# Fitting a minibinder to a nanohaloarchaeal riboflavin kinase

An exposed hydrophobic patch lying near a cluster of lysines poses two chemical problems at once: a binder has to cover greasy side chains while accommodating flexible positive charges. That was the surface presented here by riboflavin kinase from an unclassified Candidatus Nanohaloarchaea organism, possibly one domain of the full protein.

Target sequence: MVTNTLLTPKLNNLSLFCDDNNILFKCITSSNCVEGKVFSGEGKASEFLQIKEYSEFIVEKTSFKPFPGTLNLQGKPEEIKKLKKNTKKDKMEGFEKNGKEFGGMNLYHVKVEGIKCCLIEPDLTRYGENVVEICSEFRLRSKLDLENGDRVKVDKTA

Starting binder, 88 residues: GVEKLLKENEKEFDDFKKEFEDLLKQGADFDTFEALLQRIHAFLYEIFMAAMKEKNPKDKEKLMAQMLSLHAQDEALLDKRGDFLDAQ

The predicted pose of the binder on its target:
């Protein structure tokens, strides 16, 4: 990947090999994405996303009904922090239902391969700073033909 | 030469920075900041295109250096917006 911090001979050579100036410009100036490695989580996202309060919040903020499952990605904490800082964020507060307490969550608006998604961050998550959970209206593994170990980019919304 | 264009580009980016500071004072939301940032990105693309069309190698290098320098300042504005919105 061409860095956008300095003019270099490599930058000049890249312009000789790329006919699409829009692609070259975006390559030079791209800086707000996470490259994540697909892995299998503990399988609890389906239950979480079937809870009405969480799914309705996602519908309200994103306009899509979430598939009851997440794409789990392992990435660099510094990239994840920068992505979260530079994309639109919505906060859902915790709530009570049938005498039980439920945590809130942060929702970050993102895209994966041009697909409208959100990154969910439950307040009570046990994942570390190197993990993101991605929701979409689609089962992203199937939609994007992804397997464990595959790499995929998560971008901020435009 | 490209010196007039370089100066005009610096002045236009200064105007964008003034607009950005005004948005901070207004307490603008994410979408309002994004509209400004999209205009800045389009402006950076115009400088990039001017560099691609420039036949003189030294002038091309000056325009590319300017575009990269202004992009770094744009990145700093994104960072400042993030801090501002997180504090609300």

The binder's second helix lay against the target's Phe25 and reached Lys88 and Lys156, while its third ran from Leu11 past Thr29 to Lys82 and Lys85. All structures and outcomes here were computed, and none was measured in a laboratory. Each mutant was made from the baseline, the best design up to that point, and compared with it.

## 1. A65W+R81N

Against the starting design, A65W+R81N was probably a much weaker binder. The binder's Ala65 had grazed the target's Leu7, and Arg81 had hydrogen-bonded to the backbone of target Asn86. The mutant had no reliable pose, so crowding by tryptophan and the shorter reach of asparagine were only possible explanations.

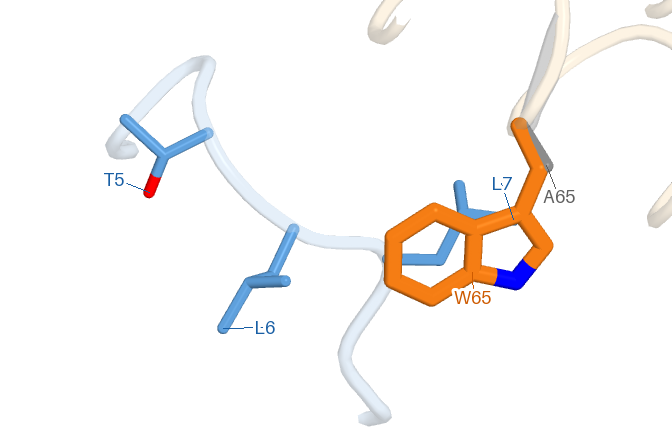
A65W overlaid on the baseline pose near target Thr5, Leu6 and Leu7, with the old side chain gray, the new one orange and target residues blue. These views use one predicted model apiece and draw its polar contacts as dashes; some don't hold up in repeat predictions, and the text doesn't count them.

## 2. F30Y+Y45K+L78Q

With F30Y+Y45K+L78Q, predicted binding improved. Tyr30 kept the ring's packing on the target's Thr87 and Lys88 and added a hydrogen bond to Lys156. Lys45 still lay against target Phe25 but now hydrogen-bonded to Asn22, and Gln78 bonded to target Asn32, which leucine had only brushed. Each supplied a polar group to a polar neighbor, though their contributions could not be separated. This mutant became the baseline.

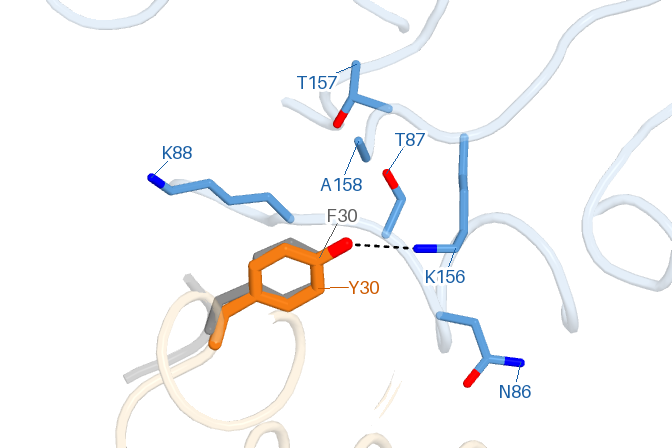
F30Y beside target Thr87, Lys88 and Lys156.

## 3. E34L+K45L

With E34L+K45L, the binder was predicted to hold the target far less tightly. No dependable pose emerged. Leucine could replace neither Glu34's salt bridge to target Lys156 nor Lys45's hydrogen bond to target Asn22, and either loss might have mattered.

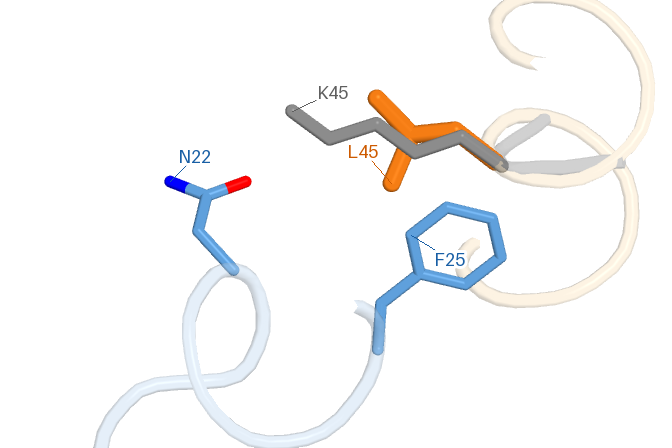
K45L overlaid on the baseline pose beside target Asn22 and Phe25.

## 4. E34N+F48L

The E34N+F48L mutant was expected to bind more weakly than the baseline. Asn34 traded the Lys156 salt bridge for a hydrogen bond to the backbone of target Ala158, and the binder's Tyr30 also lost its bond to Lys156. Leu48 still covered the target's Leu24, Phe25 and Ile28 but no longer reached Asn21. The missing charge and the smaller hydrophobic surface were both plausible costs.

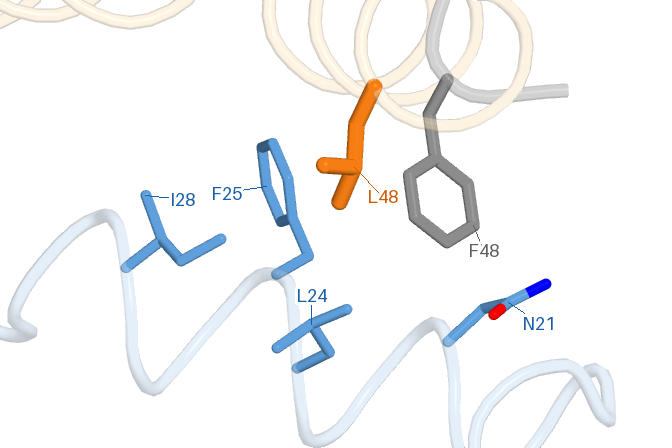
F48L against target Asn21, Leu24, Phe25 and Ile28.

## 5. M49T+D79E

Introducing M49T+D79E left the computed affinity about the same. Thr49 gave up methionine's packing on target Asn21 and Asn22, while the binder's Lys45 settled against Asn22. Glu79 packed and paired with target Lys85 just as aspartate had. Both positions seemed tolerant, and the baseline was retained.

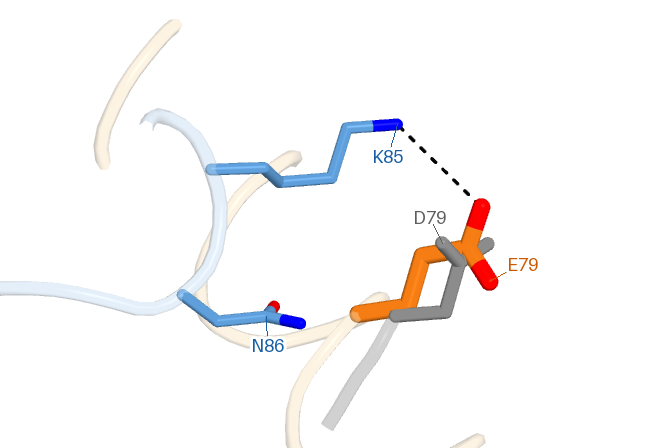
D79E beside target Lys85 and Asn86.

## 6. D74M+E75D

When D74M+E75D was introduced, the prediction was tighter binding. Position 74 had no lasting target contact before or after, and Asp75 kept the salt bridge to target Lys82 while losing a hydrogen bond to Ser31. The gains lay elsewhere: binder His41 bonded to target Thr29, Met67 packed on Ile28, and Asp79 paired with Lys82. The helices may have seated slightly differently. Both mutations were carried forward.

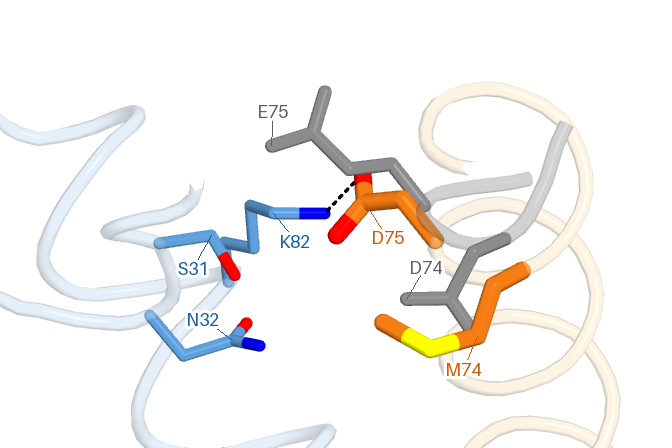
E75D and D74M near target Ser31, Asn32 and Lys82.

## 7. Y30A

Relative to the baseline, Y30A was probably a far weaker binder. Alanine lost the ring's packing on target Thr87 and Lys88. The binder's Glu34 and Asp79 also lost their salt bridges to Lys156 and Lys82, and His41 its bond to Thr29. This single change suggested that the ring steadied much of the interface.

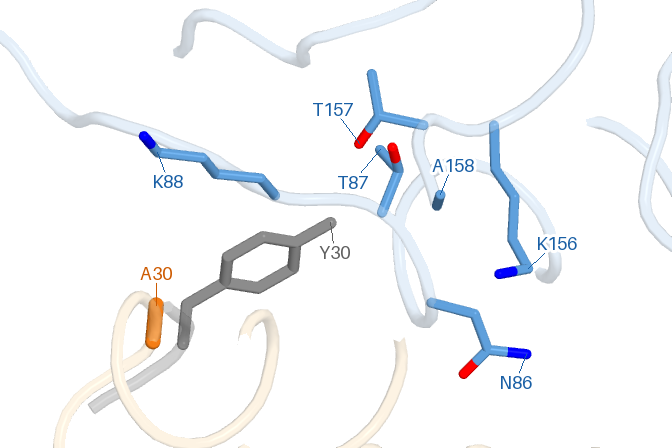
Y30A beside target Thr87, Lys88 and Lys156.

## 8. E34Y+Q78R

For E34Y+Q78R, modelled binding was severely impaired. Tyr34 still packed on target Ala158 but could not form the salt bridge to Lys156. Arg78 abandoned the hydrogen bond to target Asn32 and brought a positive charge up against that same lysine. Binder Tyr30 gained a bond to Thr157, but the His41–Thr29 and Asp75–Lys82 links broke. Replacing attraction with repulsion around Lys156 was a likely cause.

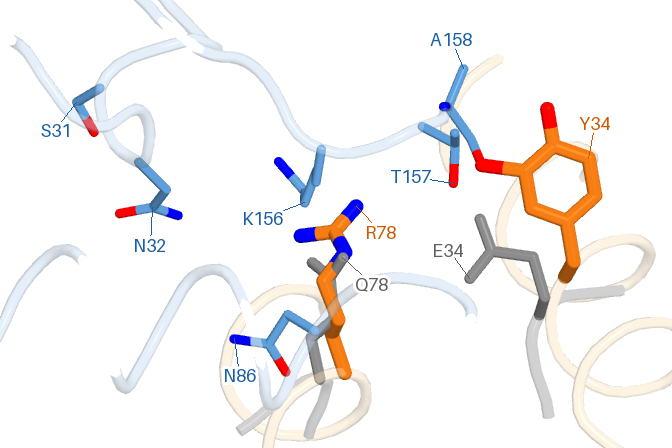
Q78R and E34Y near target Asn32, Asn86, Lys156 and Ala158.

## 9. H41L

With H41L, the binder appeared in the prediction to grip more tightly. Histidine had packed on target Phe25 and hydrogen-bonded to Thr29, whereas leucine merely skimmed Phe25, so the local contacts did not explain the gain. Farther away, binder Tyr30 packed on Thr157, and Arg81 lost both its bond to the Asn86 backbone and its unfavorable closeness to Lys156. Leu41 joined the baseline.

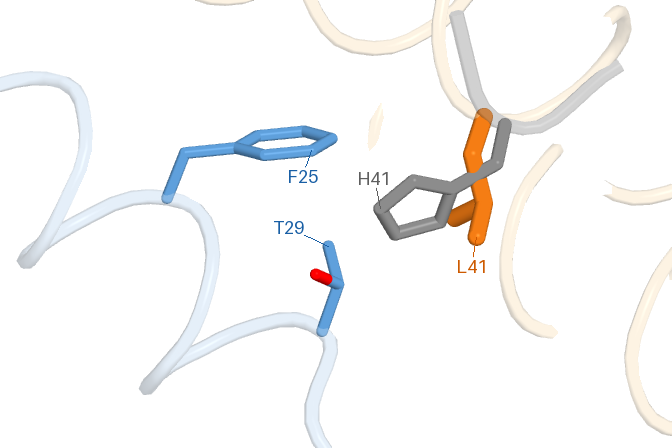
H41L beside target Phe25 and Thr29.

## 10. E34H+D86K

The E34H+D86K mutant was expected to bind much more weakly, and it could not be placed with confidence. The binder's Glu34 and Asp86 had paired with the target's Lys156 and Lys89. Removing both acids and adding a lysine presumably suited this positive surface poorly.

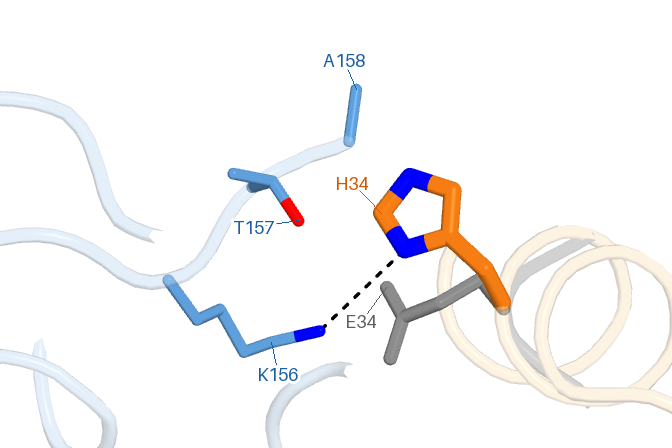
E34H overlaid on the baseline pose near target Lys156, Thr157 and Ala158.

## 11. D31N+G82T

Introduced together, D31N+G82T badly compromised the predicted affinity. Again there was no trustworthy pose. Asparagine removed the charge with which Asp31 had paired to target Lys88, and threonine added a branched side chain where the binder's Gly82 had lightly touched target Lys85 and Asn86. Either could have been responsible.

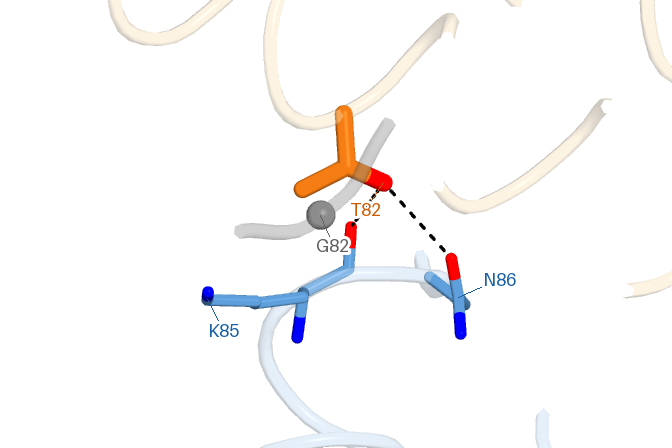
G82T beside target Lys85 and Asn86.

## 12. G82E

With G82E alone, the model gave much looser binding. Glu82 packed on target Lys85 without forming a salt bridge. Meanwhile binder Tyr30 lost its packing and backbone hydrogen bond at Thr157, and Met49 left Asn22. As the threonine mutant had also hinted, glycine may have allowed a close approach that larger residues obstructed.

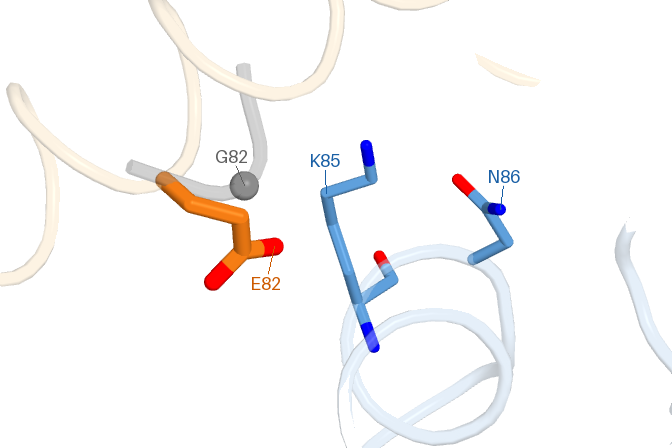
G82E beside target Lys85 and Asn86.

## 13. A65M+M67V

Compared with the baseline, A65M+M67V was probably the weaker binder by a wide margin. Met65 gained only a glancing contact with target Asn4, while Val67 lost methionine's packing on Ile28 and just reached Phe25. Binder Arg81 returned to Asn86 and the vicinity of Lys156, and the Tyr30–Thr157 and Asp79–Lys82 contacts disappeared. Valine may have been too short, although both mutants that enlarged Ala65 had fared badly.

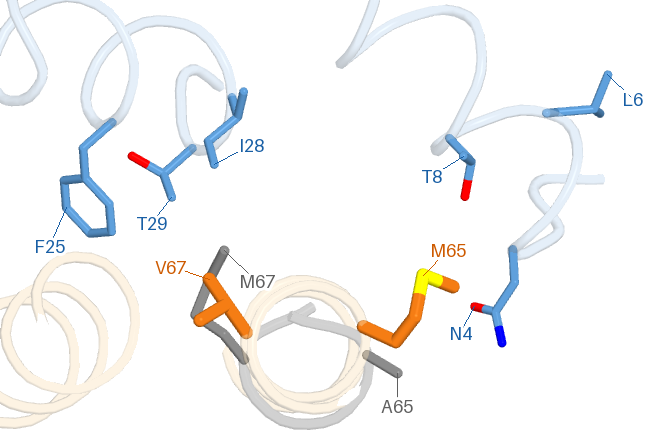
M67V and A65M near target Asn4, Leu6, Phe25 and Ile28.

## 14. D31E+D86V

For D31E+D86V, computed binding was improved. Glu31 preserved the salt bridge to target Lys88 with a longer side chain. Val86 gave up the pairing with Lys89 and packed on target Lys85, presumably against its aliphatic stem. Elsewhere, binder Glu61 picked up Leu6 and Met49 slipped off Asn22. Neither mutation could be credited alone, and both entered the baseline.

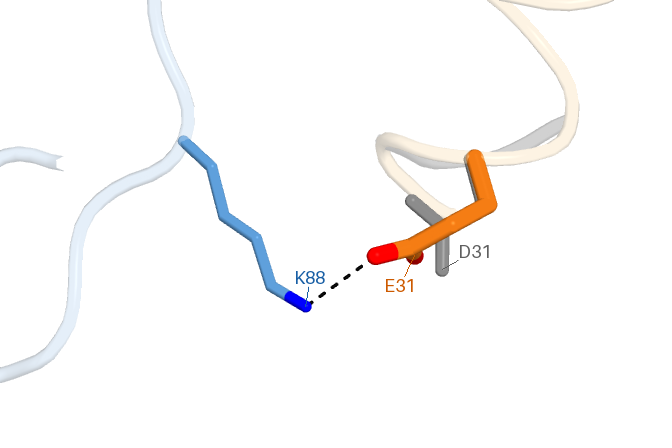
D31E beside target Lys88.

## 15. K60E

With K60E, the binder was predicted to bind far less tightly and had no convincing pose. Its Lys60 had made only a marginal contact with target Asn4, too little to explain so large an effect. The baseline stood.

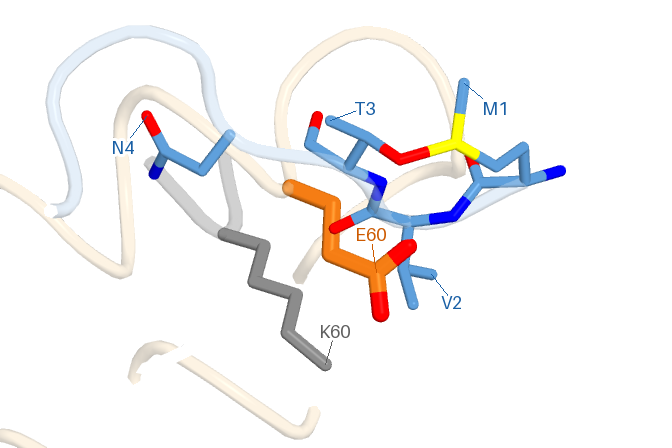
K60E overlaid on the baseline pose near target Met1, Val2, Thr3 and Asn4.

## What this target wants from a binder

The best design was mutant 14, carrying F30Y+D31E+H41L+Y45K+D74M+E75D+L78Q+D86V. It had a confidently modelled interface and was predicted to bind far better than the start.

Final sequence: GVEKLLKENEKEFDDFKKEFEDLLKQGADYETFEALLQRILAFLKEIFMAAMKEKNPKDKEKLMAQMLSLHAQMDALQDKRGDFLVAQ

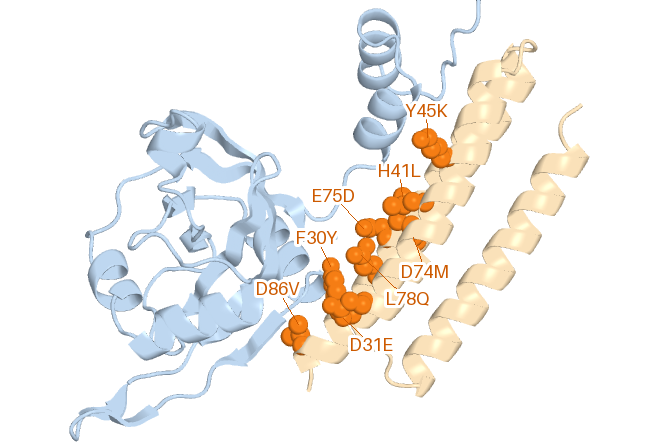
The final complex, with the target pale blue, the binder pale orange and side chains that differ from the start as orange spheres.

The predictions favored an aromatic ring at binder position 30, lying on target Thr87 and Lys88, with tyrosine also bonding to Thr157. They favored hydrophobic cover for the target's Leu24, Phe25 and Ile28, supplied by Leu44, Phe48 and Met67, with Leu41 preferred over histidine nearby. At the polar margins, binder Lys45 and Gln78 provided hydrogen bonds to Asn22 and Asn32.

The target's lysines were best met by acids: binder position 31 for Lys88, 34 for Lys156, 75 and 79 for Lys82, and 79 and 83 for Lys85. Every replacement of Glu34 was predicted to weaken binding, although each came with a second mutation.

The clearest changes to avoid, each tested alone, were removing the ring at 30 and putting glutamate at 82 or 60, so extra negative charge was no general remedy. On the less certain evidence of paired mutations, the predictions also disfavored new positive charge at 78 or 86, bulk at 65, and shorter side chains at 48 or 67.